The starting design is a minibinder of 64 residues, modelled against a CMP/dCMP-type deaminase domain-containing protein from Actinomycetes. Enzymes of this family remove an amino group from a nucleotide's base.

Target sequence: MTGVDLDALIDACRTALLASRHEHVQVAAAASTCSGGIYTGLQVRSVTCGHCSTCAEPVAIGAALGAGADDFDACVALRLGGTAEILSPCGACREVLRDHGFRRVIVAATDSGLITATPDELLPWS

Starting binder sequence: SKRLYLIEKAKEYMKEGLIKNPYVASIIKSSVSFLEEDEDEYFIQYINYFDDLEKALKYVEEQN

Backbone model:
């Protein structure tokens, strides 16, 4: 087993989300690499131009790419709303995750553990 | 509104056990969770989750 422990990835994502002080940020994402890196991103939200906003997942990917890392493994997103909630990526982000070769996406936490999916498993109607 | 209609339809399908694929279920659950909290229809995530919910519910209907 290579890469980052999934619980560590969630913890890094939660830390980034909770450290945010910007009133409009509700979602953070974290991307791990096979080499053991973790890169986080916060959604970028425009209050005057909503369609100019950017999801958190591409921001995390961009942080990794900017640091010279592209051996992607896992991704998770958490939404601020009561307790931190695992948020499955939207359709646009699912395409981006597939394009960057992500091996697994954390989509839920259950009493039995984490549920992961490949990007292809999250694109059943395309 | 169409938003509320899709949300209520999704909740009905979940209650009736119609969503068999766990990955589709996670997409529907996340879409509903997001759309209940954010009403800014110009926000890119709103647009994407709204589109996801429509497509996912249609997919569930075609499987049943």

How does this binder sit? It is a bundle of three helices, and helices 2 and 3 do most of the touching. From helix 2, Y23, V24 and I27 lie against the target's C-terminal end, around A117, L122 and W125, while S26, S30 and S33 offer small polar groups to S88, R79 and E85. In the loop that follows, D38 and D40 pair with the target's R45. From helix 3, Y49 covers L87, P89 and C90, D52 forms a salt bridge with R94, and K55, A56 and Y59 rest against W125. Helix 1 faces away.

Keep one caution in mind throughout: the structures and the binding outcomes here all come from computation, and nothing has been measured. Each trial starts from the best design so far, and its mutations are kept only if the variant is predicted to improve on it.

## Trial 1: positions 23, 52 and 59

Consider Y23->W/D52->E/Y59->P. On the binder, Y23 touches the target's A117 and E121, D52 pairs with R94 and hydrogen-bonds to the backbone of G91, and Y59 lies on P124 and W125. Is this variant predicted to bind the target more strongly?

Prediction: No, it appears to bind far more weakly, and the best design so far stands. No trustworthy placement emerges, so there are no new contacts to read. One plausible factor is the proline, which tends to disrupt a helix, but three changes arrive together and none can be singled out.

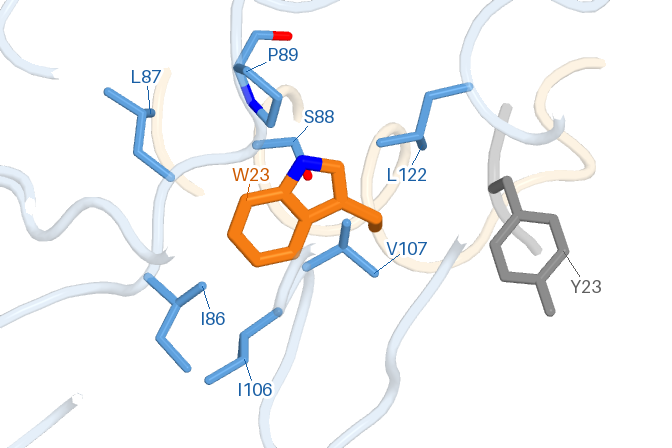
Y23->W near the target's I86, L87, S88, P89, I106, V107 and L122, with the old side chain gray, the new one orange and the target's residues blue, the variant laid onto the earlier design's pose. Each close-up shows one of several predicted models, with close polar atoms joined by dashes; a bond that most other predictions lack is treated as absent in the text.

## Trial 2: positions 27, 43 and 45

Now take I27->L/F43->W/Q45->M. I27, in helix 2, nestles among the target's R94, L122 and W125. F43, in the loop, covers R45 and S53. Q45, at the start of helix 3, hydrogen-bonds to Q43 and touches C55. Suppose these mutations were present. Would this become a poorer binder of the target?

Prediction: Yes, a much poorer one, so nothing is carried forward. The modelled complex is too uncertain to give contacts. Methionine cannot replace glutamine's side-chain hydrogen bond, which may contribute, though the trial does not separate the three.

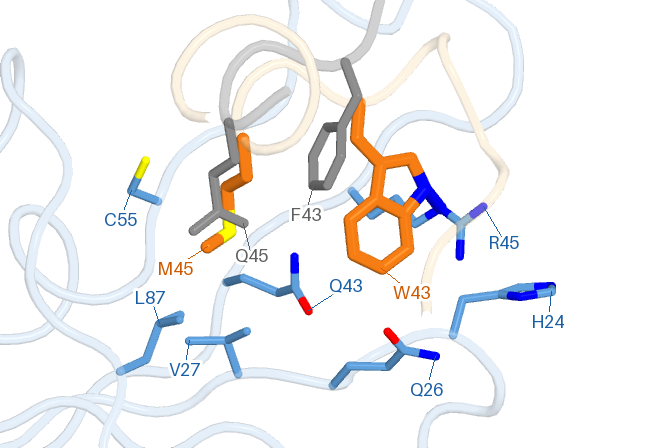
F43->W and Q45->M near the target's H24, Q26, V27, Q43, R45, C55 and L87.

## Trial 3: positions 27, 33 and 49

Next, I27->F/S33->E/Y49->E. I27 has the same nonpolar setting as before. S33 hydrogen-bonds to the target's R79 and E85. Y49 lies over L87, P89 and C90 and hydrogen-bonds to the backbone of S88. Is it correct to say that this variant outperforms the best design so far in binding the target?

Prediction: Incorrect; it underperforms by a wide margin, and the best design is unchanged. Again no reliable pose is available. A likely contributor is Y49->E, which puts a charge where an aromatic ring had covered mostly nonpolar residues.

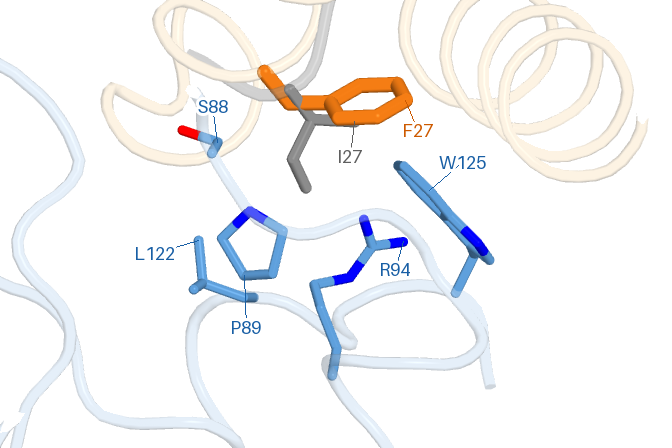
I27->F near the target's S88, P89, R94, L122 and W125, the variant laid onto the earlier design's pose.

## Trial 4: positions 40, 49 and 52

Here the mutations are D40->S/Y49->E/D52->E. D40 pairs with the target's R45, Y49 makes the contacts just described, and D52 holds R94 and the backbone of G91. If you can, please tell me: does the binder become less sticky toward the target?

Prediction: Yes, far less sticky, and the earlier design is retained. The interface cannot be placed with confidence. Serine has no charge to offer R45, and glutamate gives up tyrosine's ring, so both losses may matter. D52->E keeps its charge but is longer, and its own share is unknown.

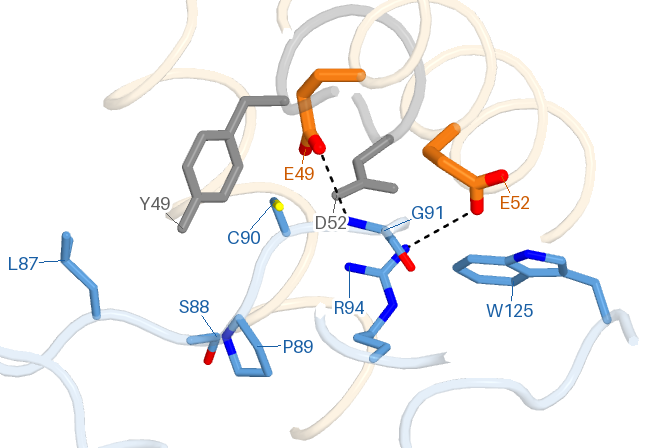
Y49->E and D52->E near the target's L87, S88, P89, C90, G91, R94 and W125.

## Trial 5: positions 33, 45 and 49

What about S33->H/Q45->L/Y49->F? The old residues hydrogen-bond to the target's R79 and E85 (S33), to Q43 (Q45) and to the backbone of S88 (Y49). Is this variant predicted to bind the target more strongly?

Prediction: No, it appears to bind more weakly, and the best design so far stays. The new contacts cannot be read reliably. Leucine and phenylalanine both lack the polar group that made the old side-chain hydrogen bond, which is a reasonable but unproven explanation.

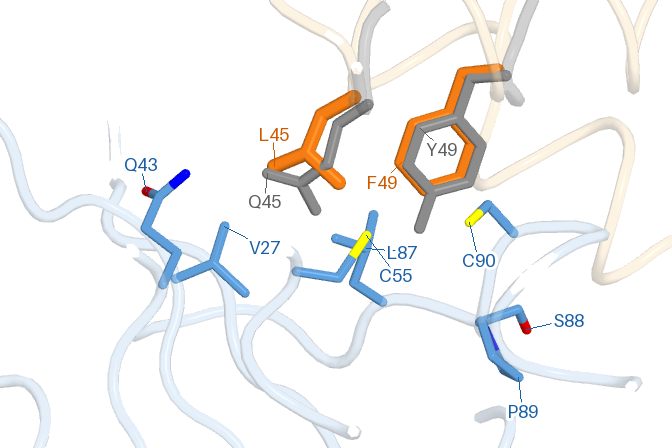
Q45->L and Y49->F near the target's V27, Q43, C55, L87, S88, P89 and C90.

## Trial 6: position 43

This time there is a single mutation, F43->N. In the loop before helix 3, F43 rests on the target's R45 and S53. Suppose asparagine were present instead. Would this become a poorer binder of the target?

Prediction: No, a better one, so N43 is carried forward. Yet N43 makes only light contact with R45, G50 and S53, and the neighbouring D40 loses its salt bridge with R45. The contacts do not explain the gain. What the trial does show is that phenylalanine's larger contact is not needed here.

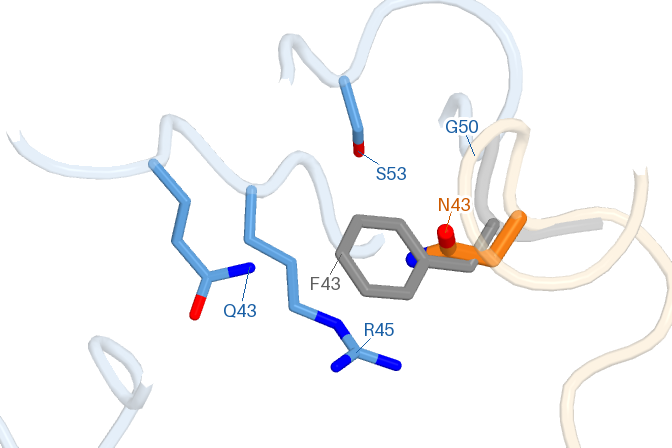
F43->N near the target's Q43, R45, G50 and S53.

## Trial 7: positions 42, 43 and 45

Consider Y42->D/N43->F/Q45->E, which returns phenylalanine to position 43. Y42 shares a backbone-to-backbone hydrogen bond with the target's H51, N43 touches its surroundings lightly, and Q45 hydrogen-bonds to Q43 and meets C55. Is it correct to say that this variant outperforms the best design so far in binding the target?

Prediction: Incorrect; it underperforms, and N43 remains. D42 keeps the backbone bond, E45 keeps both of its contacts, and F43 covers R45 and S53 again. Farther away, Y23 loses L122 and V24 loses P124. The result agrees with Trial 6 in disfavouring F43, though the other two mutations may share the blame.

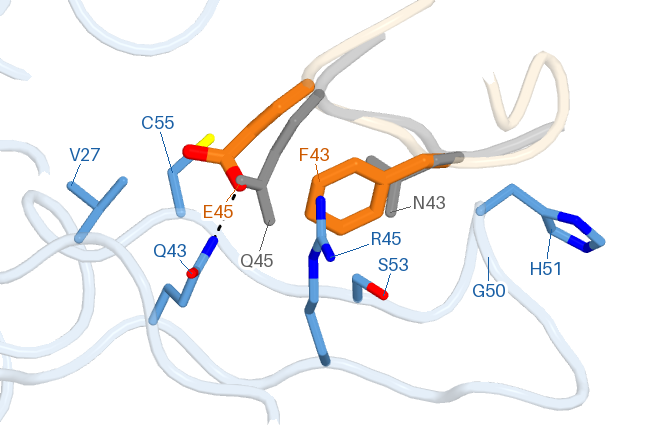
N43->F and Q45->E near the target's V27, Q43, R45, G50, H51, S53 and C55.

## Trial 8: positions 23, 37 and 42

Now Y23->H/E37->D/Y42->N. Y23 lies on the target's A117, E121 and L122, E37 only grazes R79, and Y42 has its backbone bond with H51. If you can, please tell me: does the binder become less sticky toward the target?

Prediction: Yes, less sticky, and the best design so far is kept. This is puzzling, because H23 holds the same three residues and adds a hydrogen bond to the backbone of T116, D37 forms a salt bridge with R79, and D40 regains R45. N42 keeps its backbone bond, and V24's contact with P124 is the only one lost. The contacts do not account for the result.

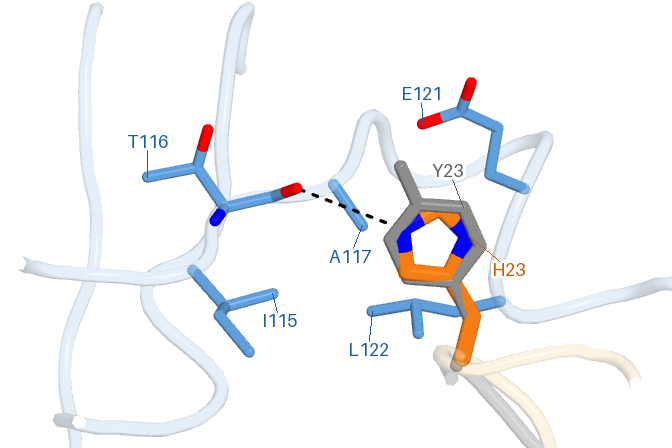
Y23->H near the target's I115, T116, A117, E121 and L122.

## Trial 9: positions 34, 38 and 42

Next, F34->V/D38->E/Y42->D. F34, in helix 2, has no steady contact with the target. D38 pairs with R45, and Y42 bonds to H51 through its backbone alone. Is this variant predicted to bind the target more strongly?

Prediction: Yes, it appears to bind more strongly, and V34, E38 and D42 all join the best design. D42 keeps the backbone bond, and its side chain now hydrogen-bonds to H51 and to the backbone of G50. E38 still pairs with R45, and E37 gains a salt bridge with R79. V24 loses P124 and Q45 loses C55. The small, polar aspartate probably suits the surroundings of H51, but the gain belongs to the set.

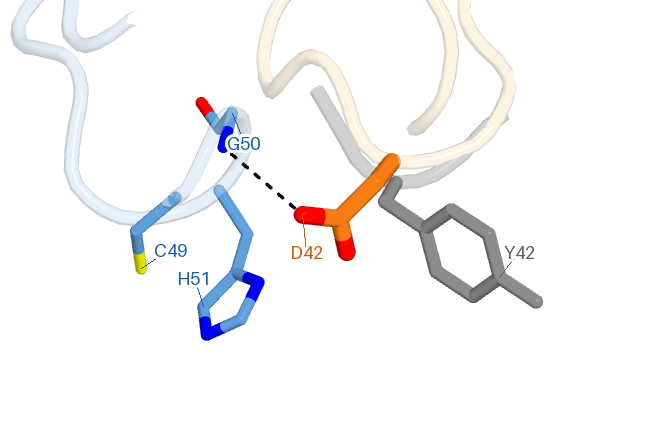
Y42->D near the target's C49, G50 and H51.

## Trial 10: position 33

A single mutation again: S33->D. In the best design so far, S33 hydrogen-bonds to the target's R79, with E85 nearby. Suppose aspartate were present. Would this become a poorer binder of the target?

Prediction: No, about as good as before, so S33 stays for now. D33 only grazes R79. Attraction to R79 and repulsion from E85 may roughly offset each other.

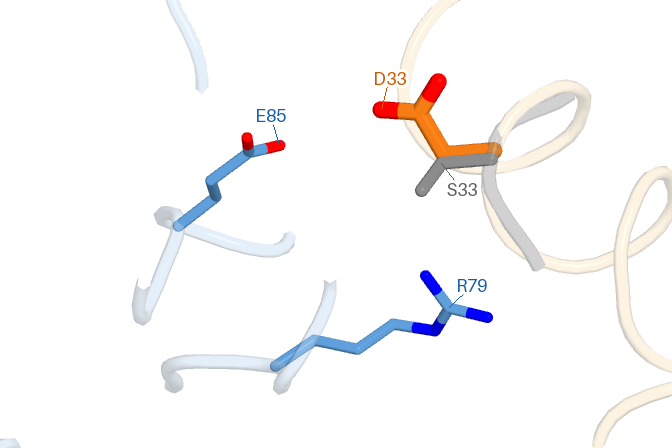
S33->D near the target's R79 and E85.

## Trial 11: positions 23, 33 and 56

Take Y23->I/S33->D/A56->G. Y23 covers the target's A117, E121 and L122, S33 bonds to R79, and A56, in helix 3, touches W125. Is it correct to say that this variant outperforms the best design so far in binding the target?

Prediction: Incorrect; performance is on par, and none of the three is adopted. I23 holds the same residues as tyrosine did, G56 makes slighter contact with W125, and D33 sits near the like-charged E85. S26 and S30 gain hydrogen bonds, to the backbone of A108 and to S88. These small gains and losses may cancel.

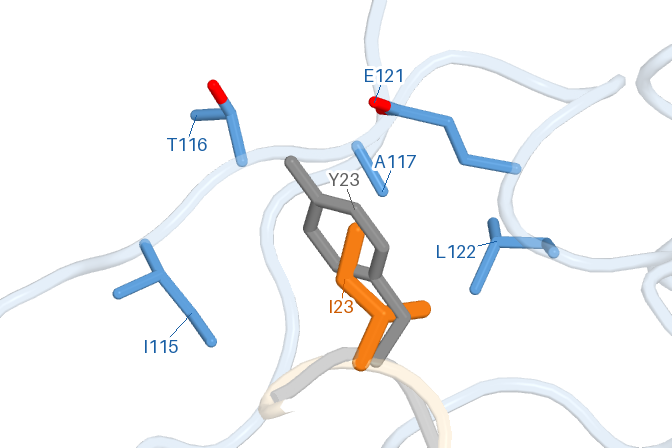
Y23->I near the target's I115, T116, A117, E121 and L122.

## Trial 12: position 12

Now E12->R, a full reversal of charge. E12 is in helix 1 and has no steady contact with the target. If you can, please tell me: does the binder become less sticky toward the target?

Prediction: No, equally sticky, and E12 is retained. R12 finds no steady contact either. A residue this far from the interface probably has little say in binding.

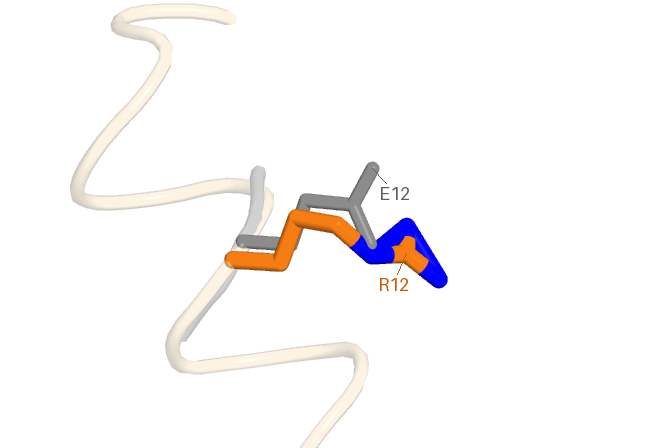
E12->R, with no target residue close enough to be drawn.

## Trial 13: positions 23, 30 and 56

Consider Y23->R/S30->H/A56->I. Y23 covers the target's A117, E121 and L122, S30 touches L87 and S88 and hydrogen-bonds to the backbone of S88, and A56 meets W125. Is this variant predicted to bind the target more strongly?

Prediction: No, it appears to bind far more weakly, and the best design so far stands. The pose is too uncertain to interpret. Arginine could in principle attract E121, but it gives up the aromatic ring, while histidine and isoleucine add bulk where small side chains sat. Any of these may be responsible.

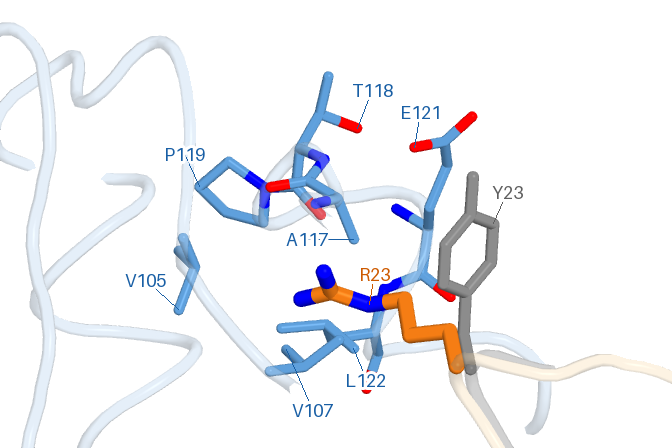
Y23->R near the target's V105, V107, A117, T118, P119, E121 and L122, the variant laid onto the earlier design's pose.

## Trial 14: positions 23, 26 and 40

Here the mutations are Y23->K/S26->Y/D40->N. Y23 has its usual place, S26 hydrogen-bonds to the target's S88 and touches V107, and D40 grazes G50. Suppose all three were present. Would this become a poorer binder of the target?

Prediction: Yes, a much poorer one, so nothing is adopted. The binder now settles in a different pose. K23 does form a salt bridge with E121, and its backbone bonds to that of T116, but Y26 only skims S112 and G113, and N40 has no steady contact. Tyrosine is probably too bulky for the place serine held, though the trial cannot prove it.

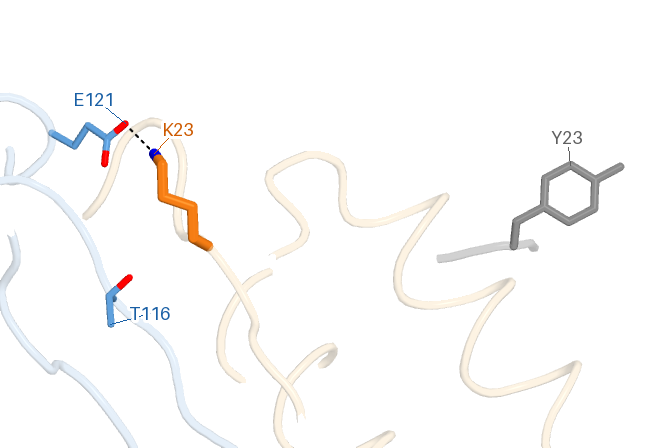
Y23->K near the target's T116 and E121, the old binder laid onto the new pose.

## Trial 15: positions 40, 55 and 59

Next, D40->F/K55->R/Y59->W. D40 grazes the target's G50, K55 lies on W125, and Y59 covers P124 and W125. Is it correct to say that this variant outperforms the best design so far in binding the target?

Prediction: Incorrect; it underperforms, and the best design is unchanged. R55 and W59 keep the old contacts, and F40 brushes R45. However, D42 loses its side-chain hydrogen bonds to H51 and the backbone of G50, and Y23 loses L122. Those losses fit the weaker result, whichever mutation causes them.

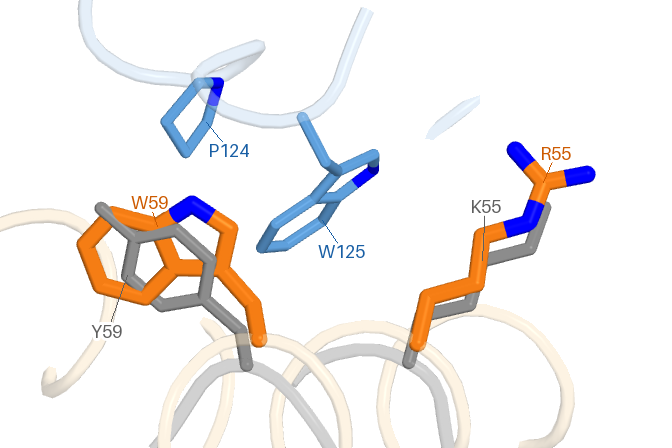
K55->R and Y59->W near the target's P124 and W125.

## Trial 16: positions 3, 33 and 56

Finally, R3->K/S33->D/A56->G. R3, in helix 1, has no steady contact with the target, S33 bonds to R79, and A56 touches W125. If you can, please tell me: does the binder become less sticky toward the target?

Prediction: No, it becomes stickier, so K3, D33 and G56 are carried forward. K3 still touches nothing, D33 sits near the like-charged E85, and G56 barely meets W125. V24 regains P124, the one visible gain. The contacts explain little, and since D33 alone was level in Trial 10, the credit stays with the set.

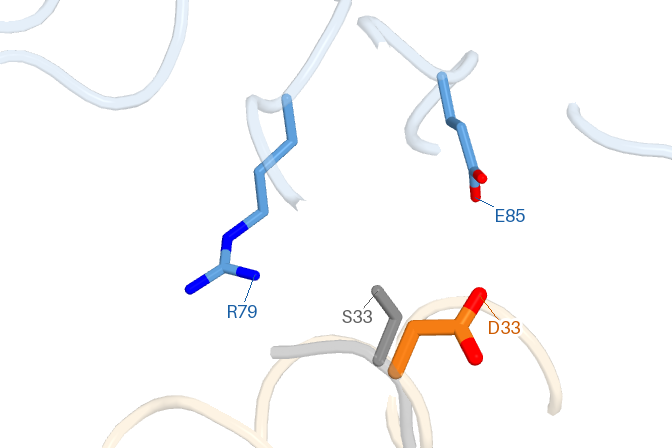
S33->D near the target's R79 and E85.

## The overall best

The variant from Trial 16 is the overall best, and it is predicted to bind far more strongly than the starting design. It carries R3->K/S33->D/F34->V/D38->E/Y42->D/F43->N/A56->G.

Final binder sequence: SKKLYLIEKAKEYMKEGLIKNPYVASIIKSSVDVLEEEEDEDNIQYINYFDDLEKGLKYVEEQN

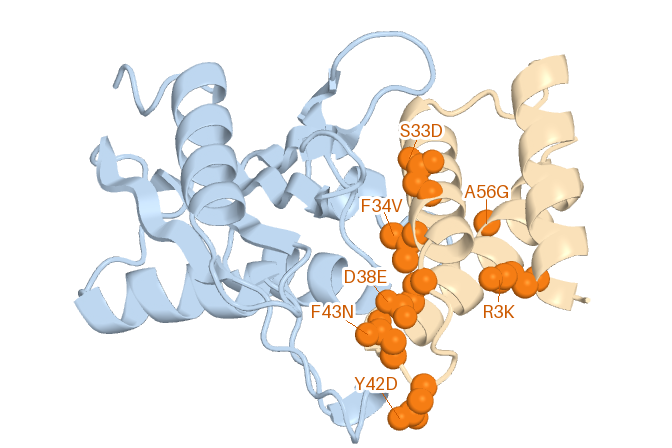
The whole final complex, with the target pale blue, the binder pale orange, and the side chains that differ from the start shown as orange spheres.

## What this target wants from a binder

What do the predictions favor? Begin with the target's nonpolar end, around A117, L122, P124 and W125. Binder positions 23, 24, 27 and 59 cover it with Y, V, I and Y. Isoleucine at 23 comes out level within a set, while the sets carrying lysine or arginine there fall far behind, even with E121 close by.

Around L87, P89 and C90, the predictions favor tyrosine at 49, which pairs a ring with a polar group. Sets with glutamate or phenylalanine there all do worse. Beside it, aspartate at 52 meets R94, and both sets that lengthen it to glutamate do much worse. Near S88, small serines at 26 and 30 look suitable, and the sets that enlarge them fail badly.

Acids suit the basic patches: E37 faces R79, E38 faces R45, and D42 lies against H51. Position 33 accepts serine or aspartate about equally. At 43, asparagine is favored over phenylalanine, the clearest lesson here because that mutation was tried alone.

What should be avoided? The predictions speak against charge on the nonpolar patches, bulk in place of the small serines, and filling position 43 merely to gain contact. Most of these mutations were tried in groups, so treat each as a lead to test singly.